# Side chain by side chain: a nanobody against a reductase FAD-binding domain

The surface covered by this nanobody combined a lysine-bearing helix with neighbouring loops rich in hydrophobic side chains. It belongs to the FAD-binding PCMH-type domain of UDP-N-acetylenolpyruvoylglucosamine reductase from Buchnera aphidicola subsp. Baizongia pistaciae. Every structure and binding effect here was computed, not measured.

Target sequence: INVFAKKIIIVKTIKTLIKTWKKCNQENLPFLLLGKGSNVLFTKNYNGFVVVNRISGITIHEQKDYWLLHVKGGTKWNNLVKYTIQKKIYGLENLALIPGTVGAAPIQNIGAYGVEFKDVCQYVDVLYLNNSKIVRINSNNCLFGYRDSIFKKKHNPNSIILSVGIKLPKT

Starting nanobody: QLQLVESGGGLVQAGGSLRLSCTASGSMENYGWFRQGPGKEREFVASIDRSGDDSYYVDSVKGRFTISRDNAKNTLYLQMNSLKSEDTAVYYCASSTVVRGVFSWHWGKGTRVTVSS

Predicted complex (target, then binder):
């Protein structure tokens, strides 16, 4: 066994994410969550757990007058936009080109010409690692502003955005 | 500071073709085209990733427009075929970057396309 065990962990489930955090906490090591994994190379001197969130997926709930999308935070933003265009669910196309994951979108209320994340957000699901609780925060309580939110203002290193609810009109 | 310069706009008859170019002052991650028609809001047209392998289009242009890029020249293209009067707009090249979690949006000045009947 090589002395240099890799401390880069890709998590695809909430259960694995919680397990990994608990192991990191038991070993008294720093815990760093990455959305894309592109920053992994800059952490080779990092003596802690680097976790890449790949908990992904898109679920469509059709309502009478709108679409409700439940989107897991490890989903790539541009994959979401492409998916909605393919399904003829409109409203996200002007947010194309935005890099990163869906879970990163609420933090800075990502936006492009004419549309911001807050304009389509119904809720944000947050996992608090200290107690393993998941809390659904309605969009009004996220305090979205220009490139800002409660997730940026009240930064909590032990919290992770797991999913978002996106409401898009049918017309 | 990243600069984007569009070219290739002009007047063209309906059914005709036009090729737009966008030259960037540096390398780009995601690249796309947007347009703004008379009295309308700016709308998405097409997007392409860094590799050039993953592209997508708004429904109104699928099958008629082709987005491509030449990374060696830092240049983005939009081949527009079977043009319609509804395609009349100022076309904008756009890109985004993220540096240490800070999102930056970059736009060109636009190039005008007019499709006559």
């Amino acid at each position: 066994i090589n002395v240099f065990a890799k401390k880069i962990i890709i998590v695809k489930t909430i259960k694995t994410l919680i397990k990994t955090w608990k192991k990191c906490n038991q070993e008294n090591l720093p815990f760093l969550l990455l959305g894309k994994g592109s920053n992994v190379l800059f952490t080779k001197n990092y003596n802690g757990f680097v976790v890449v969130n790949r908990i992904s997926g898109i679920t469509i709930h059709e309502q009478k007058d709108y679409w409700l999308l439940h989107v897991k935070g490890g989903t790539k933003w541009n994959n979401l936009v492409k998916y909605t265009i393919q399904k003829k669910i409109y409203g996200l196309e002007n947010l194309a080109l935005i890099p990163g994951t869906v879970g990163a979108a609420p933090i800075q209320n990502i936006g492009a010409y004419g549309v911001e994340f807050k304009d389509v957000c119904q809720y944000v699901d947050v996992l608090y690692l200290n107690n393993s609780k998941i809390v659904r925060i309605n969009s009004n309580n996220c305090l979205f502003g220009y490139r800002d939110s409660i997730f940026k203002k009240k930064h909590n290193p032990n919290s992770i955005i797991l999913s978002v609810g996106i409401k898009l009109p049918k017309t | 500071q990243l600069q984007l310069v569009e070219s290739g706009g002009g007047l063209v008859q309906a059914g005709g073709s036009l090729r737009l170019s966008c030259t960037a002052s540096g390398s780009m991650e995601n690249y796309g085209w947007f347009r703004q028609g008379p009295g309308k809001e700016r709308e998405f047209v097409a997007s392409i990733d860094r590799s050039g392998d993953d592209s997508y289009y708004v429904d109104s242009v699928k099958g008629r427009f082709t987005i491509s890029r030449d990374n060696a020249k830092n240049t983005l293209y939009l081949q527009m075929n079977s043009l319609k009067s509804e395609d009349t707009a100022v076309y904008y090249c756009a890109s985004s970057t993220v540096v240490r979690g800070v999102f930056s949006w970059h736009w060109g000045k636009g190039t005008r396309v007019t499709v006559s009947s």

Numbering runs sequentially along each chain, not by an antibody scheme, and residues are the binder's unless labelled as the target's. Each variant was built from and compared with the best design so far, the incumbent.

## 1. R100N

R100 had no stable contact with the target. The R100N variant was predicted to keep about the affinity of the incumbent, which stayed. Asparagine found no partner either, suggesting that this side chain mattered little, although W105 gained a hydrogen bond to the target's G111 backbone.

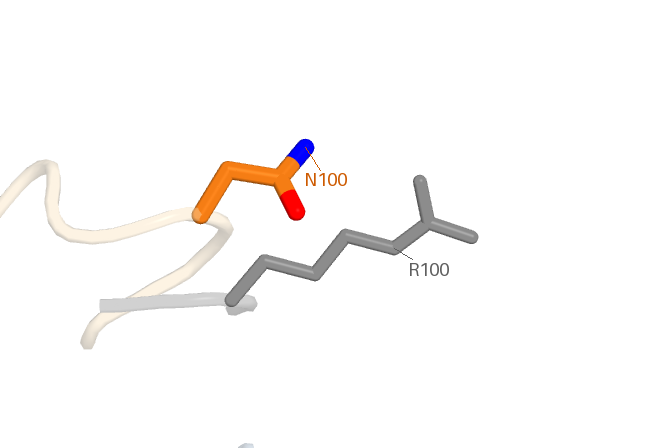
R100N, with no target residue near enough to draw; close-ups show old side chains gray, new ones orange and target residues blue. Dashes in these pictures mark polar contacts in a single prediction; the text goes by what most predictions agree on, which may be fewer bonds.

## 2. D54E

D54 formed a salt bridge with target K82. With D54E, predicted binding moved downward. The complex could not be modelled confidently. Glutamate keeps the charge, so its extra length may have been the problem.

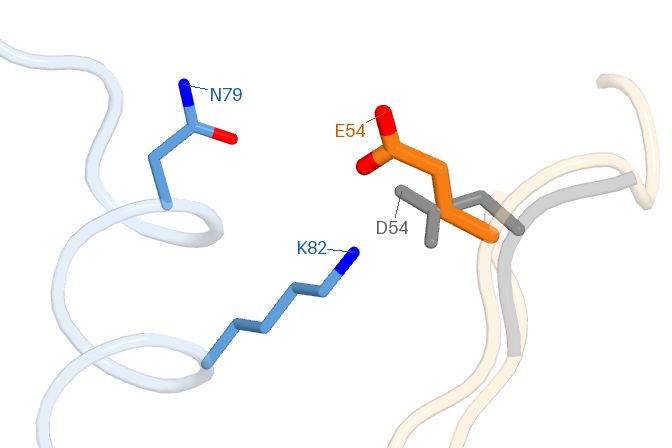
D54E beside target N79 and K82.

## 3. Y31R+V102E

Y31 grazed target L97, and V102 had no consistent partner. The binder with both substitutions was a stronger predicted hit and became the incumbent. R31 still grazed target L97, while E102 just reached target Q108. Such faint contacts did not explain the gain.

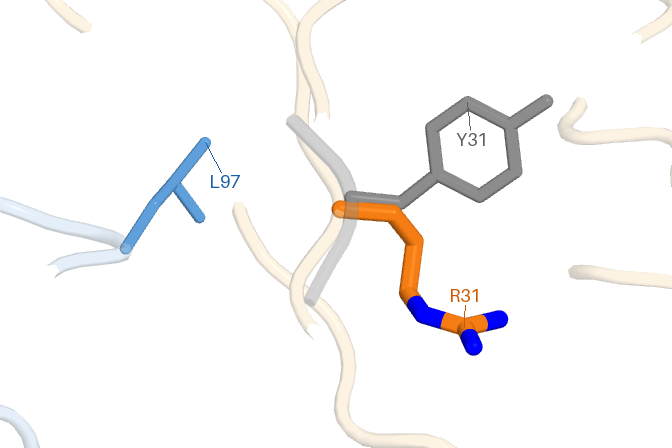
Y31R beside target L97.

## 4. R31Y+S96Y

R31 brushed target L97, whose backbone hydrogen-bonded with S96. This variant was modelled to bind about as tightly as the incumbent and was not kept. Y31 remained peripheral. Y96 lay against target L97, I98 and P99, while F103 lost the latter two. Despite new hydrogen bonds elsewhere, one ring may simply have replaced another.

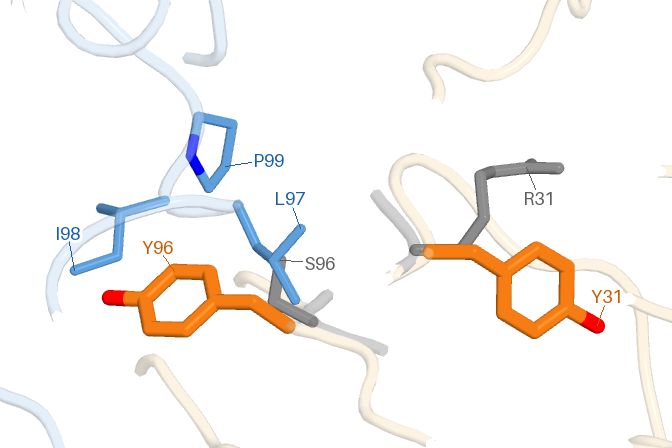
S96Y and R31Y with target L97, I98 and P99.

## 5. S96N+E102Y

S96 bonded to the target's L97 backbone, and E102 skimmed target Q108. The variant was predicted to lose much of its affinity. No reliable pose emerged, and neither substitution could be blamed individually.

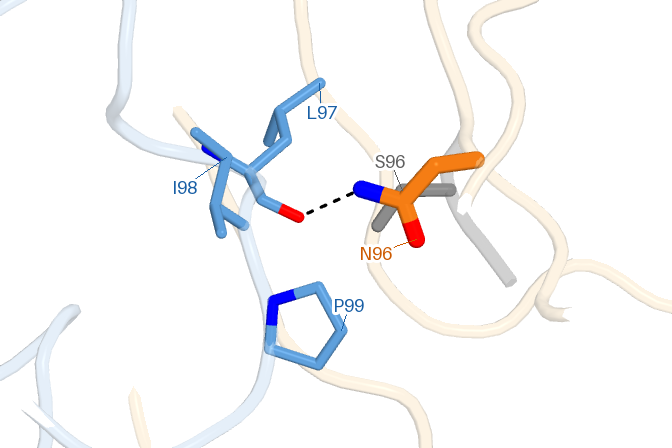
S96N near target L97, I98 and P99.

## 6. R31L+Y56H

R31 hardly met target L97, whereas Y56 rested on the target helix at V81, K82 and I85. Predicted binding fell steeply, leaving no dependable pose. Smaller, more polar histidine may have covered the helix poorly, though R31L could have contributed.

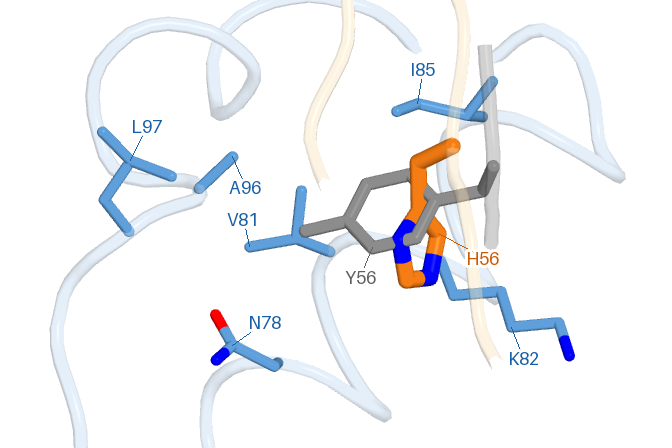
Y56H with target V81, K82, I85 and their neighbours.

## 7. R31L+G32Y

R31 and G32 both made marginal contact with target L97. This binder was a far weaker predicted hit than the incumbent. Its placement was uncertain. Glycine has no side chain, and a tyrosine may not have fitted there, but the pair did not isolate that effect.

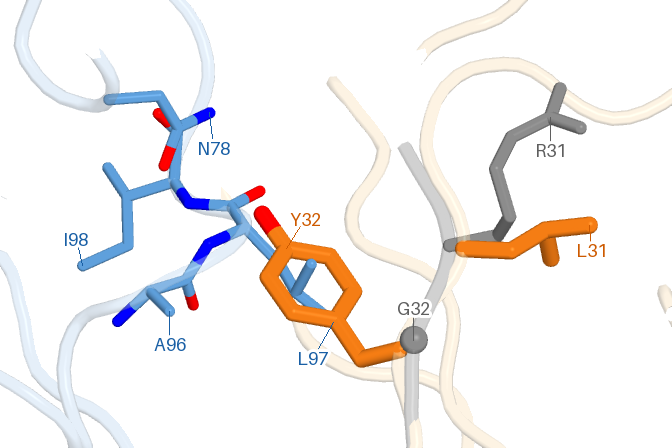
G32Y and R31L laid onto the earlier pose, near target N78, A96, L97 and I98.

## 8. Y56F+S104T

Y56 leaned on target V81, K82 and I85, while S104 lacked a lasting contact. The variant was computed to bind more tightly, and both substitutions were carried forward. F56 kept those contacts and added target A96, and T104 stayed unengaged. Removing the hydroxyl plausibly suited this largely nonpolar patch, although T104 could have helped indirectly.

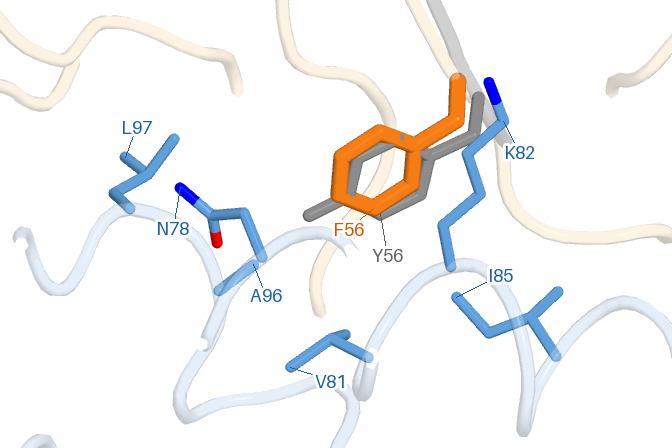
Y56F among target residues including V81, K82, I85 and A96.

## 9. G32Q+W105E

G32 skirted target L97, and W105 nestled against target L97, I98 and A112. A large loss of affinity was predicted for this variant, with no trustworthy pose. Trading a broad ring for a charge beside hydrophobic residues was probably costly, and glutamine may have added crowding.

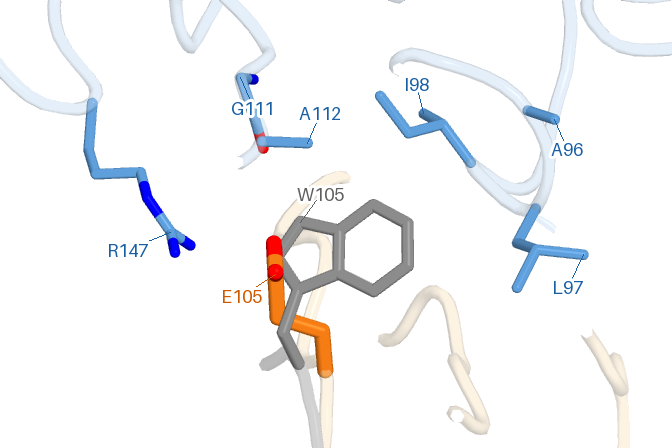
W105E laid onto the earlier pose, near target L97, I98 and A112.

## 10. N30D+E102V

N30 sat against target L97, and in this incumbent E102 formed a salt bridge with target K152. The predicted direction for binding was downward. D30 gained a salt bridge with target K76 and S47 a hydrogen bond to target N78, but V102 held nothing. The new interactions apparently did not repay those surrendered.

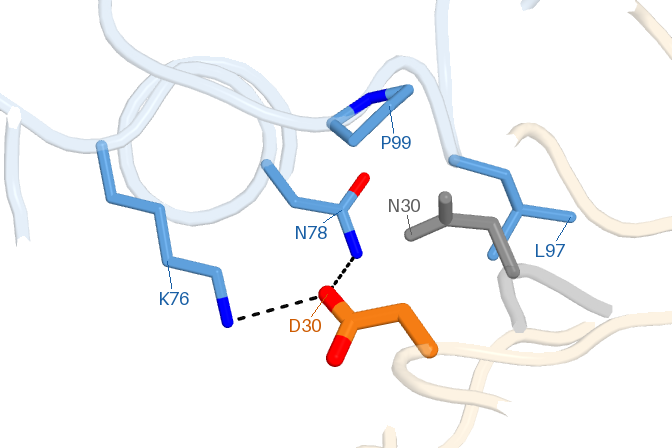
N30D with target K76, N78, L97 and P99.

## 11. F103Y

F103 contacted target I98, P99 and I110 and made a backbone hydrogen bond with target R147. F103Y gave a stronger predicted hit, the new incumbent. Tyrosine retained that packing, lay against target R147, and hydrogen-bonded to it and to the target's G111 backbone. These additions likely outweighed W107's lost contact with target Y113.

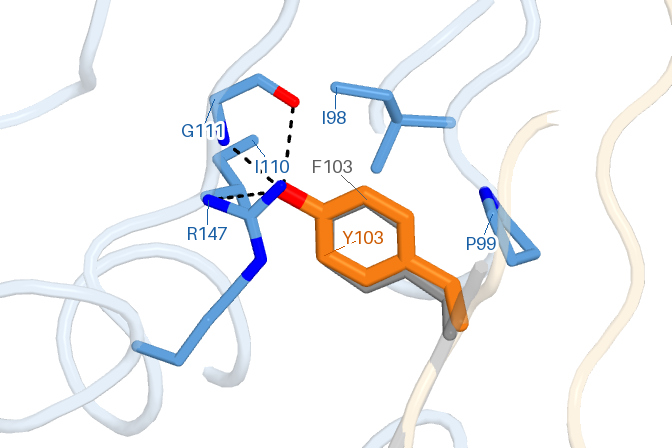
F103Y with target I98, P99, I110, G111 and R147.

## 12. R31Y+Y103L

R31 brushed target L97. Y103 touched target I98, P99, I110 and R147, with hydrogen bonds to target G111 and R147. The variant was predicted to bind more tightly and took over as incumbent.

Y31 stayed marginal. L103 gave up tyrosine's hydrogen bonds but kept target I98 and I110 and made a backbone hydrogen bond with target Q108. Elsewhere, S47 and F56 engaged target N78, and W107 regained target Y113. The whole interface may have settled better, though neither substitution could claim sole credit.

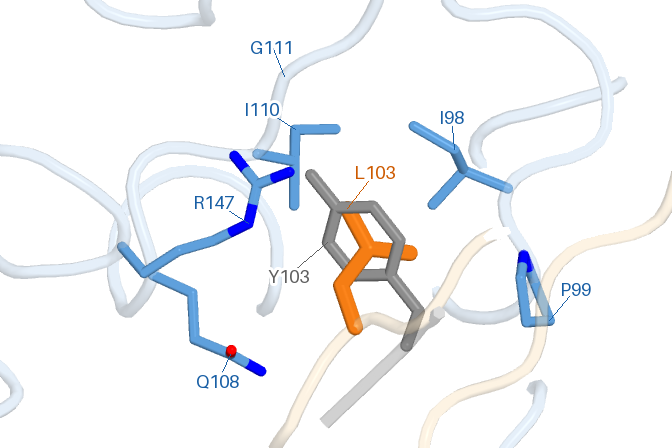
Y103L among target residues including I98, Q108 and I110.

## 13. D54Y

D54 still paired with target K82. D54Y sent predicted binding sharply downward. Tyrosine rested against target N79 and K82 and hydrogen-bonded to the former, but the salt bridge was gone. Together with D54E, this suggested a need for both negative charge and short reach.

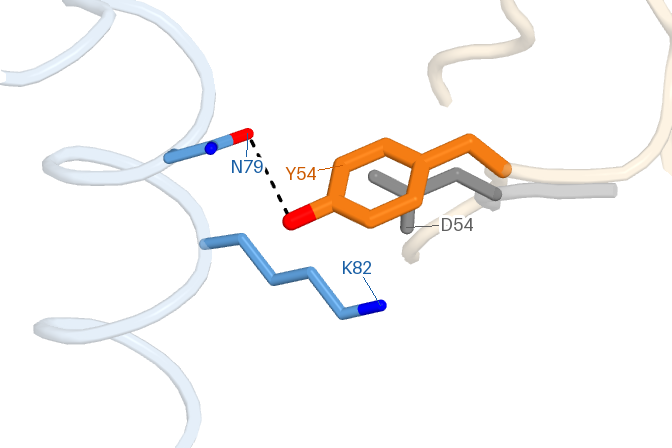
D54Y beside target N79 and K82.

## 14. S47L+W105H

S47 hydrogen-bonded to target N78. W105 covered target L97, I98 and A112 and bonded to the target's G111 backbone. This binder was a much weaker computed hit. H105 kept that bond but lost target L97 and I98, while L47 exchanged its polar contact for target A96 and L97. Reduced ring surface, the missing serine bond or both could have been responsible.

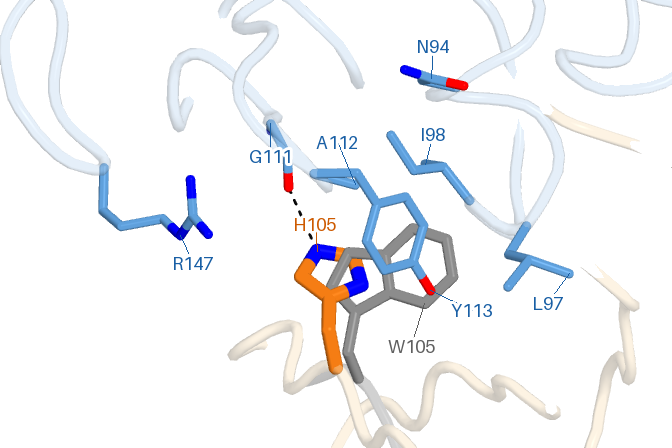
W105H near target L97, I98, G111 and A112.

## 15. G32L

G32 only just reached target L97. The G32L variant was expected to bind far less tightly than the incumbent and could not be placed reliably. This single substitution supported what the pairs containing G32Y and G32Q had suggested: there was probably no room for a large side chain.

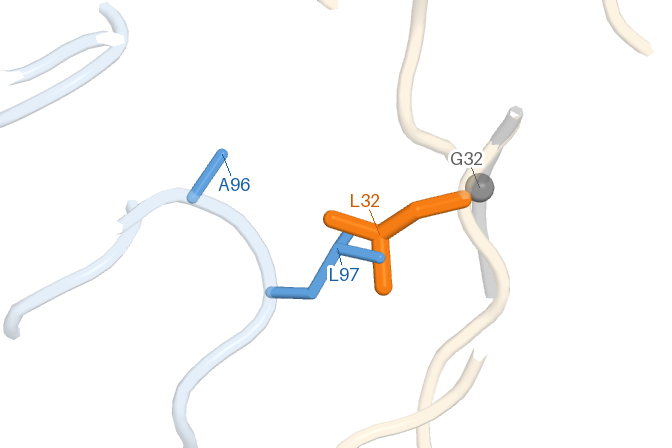
G32L laid onto the earlier pose, beside target A96 and L97.

## 16. F56Q+L103D

F56 spanned target N78, V81, K82, I85 and A96, while L103 lay against target I98 and I110. The variant was modelled to bind much more weakly, without a convincing pose. Making both hydrophobic side chains polar presumably weakened two anchors at once.

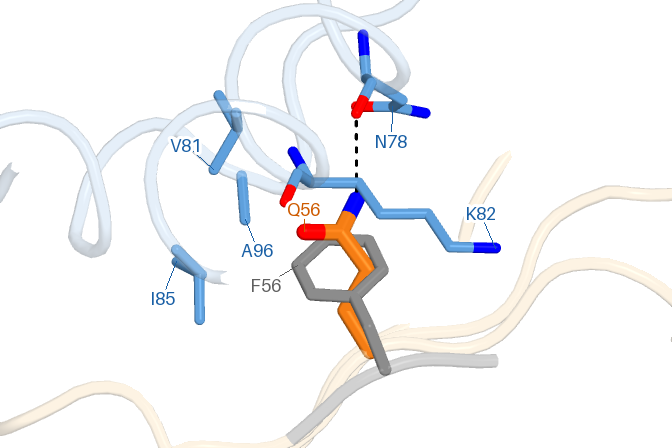
F56Q with target N78, V81, K82, I85 and A96.

## 17. S47H+A94W

S47 bonded to target N78, and A94 lightly touched target L97. The variant was predicted to suffer a large loss of affinity. No clear binding mode emerged. Either enlarged side chain could have obstructed the target's approach or disturbed the nanobody itself.

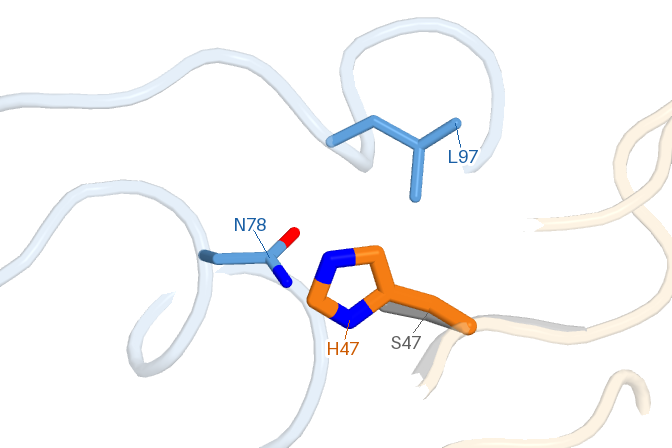
S47H laid onto the earlier pose, near target N78 and L97.

## 18. F56D

F56 covered the target helix and nearby target A96. With F56D, predicted binding dropped steeply, and the pose was unresolved. Even with target K82 close by, a short acid apparently could not replace the ring's nonpolar surface.

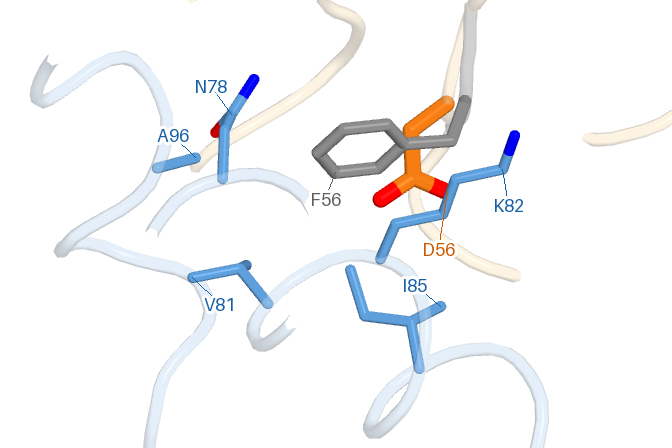
F56D with target N78, V81, K82, I85 and A96.

## What this target wants from a binder

The best design was variant 12, predicted to bind far better than the start. It carried Y56F+V102E+F103L+S104T, with position 31 back at tyrosine.

Final sequence: QLQLVESGGGLVQAGGSLRLSCTASGSMENYGWFRQGPGKEREFVASIDRSGDDSFYVDSVKGRFTISRDNAKNTLYLQMNSLKSEDTAVYYCASSTVVRGELTWHWGKGTRVTVSS

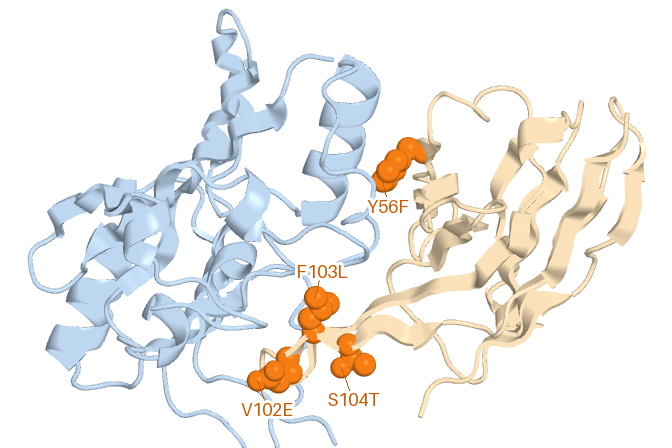
The final complex, with the target pale blue, the binder pale orange and side chains that differ from the start as orange spheres.

Along the target helix, the predictions favored a nonpolar ring at binder position 56 and a short acid, D54, opposite target K82. Over the loops, they favored designs with a hydrophobic side chain at 103 against target I98 and I110, and the broad W105 against target L97, I98 and A112. Tyrosine beat phenylalanine at 103, and leucine did better still in combination with R31Y.

The preferred design also paired E102 with target K152 and S47 with target N78, although these positions, like 105, were only changed alongside others. F34, R42, F44 and D59 made further contacts but were never varied.

The predictions argued against bulk at 32, a longer or neutral replacement at 54, and polar or charged replacements for the ring at 56. Paired substitutions also cautioned against enlarging 47 or shrinking 105. New contacts alone were no guarantee of better predicted binding when they cost a salt bridge or existing hydrophobic packing.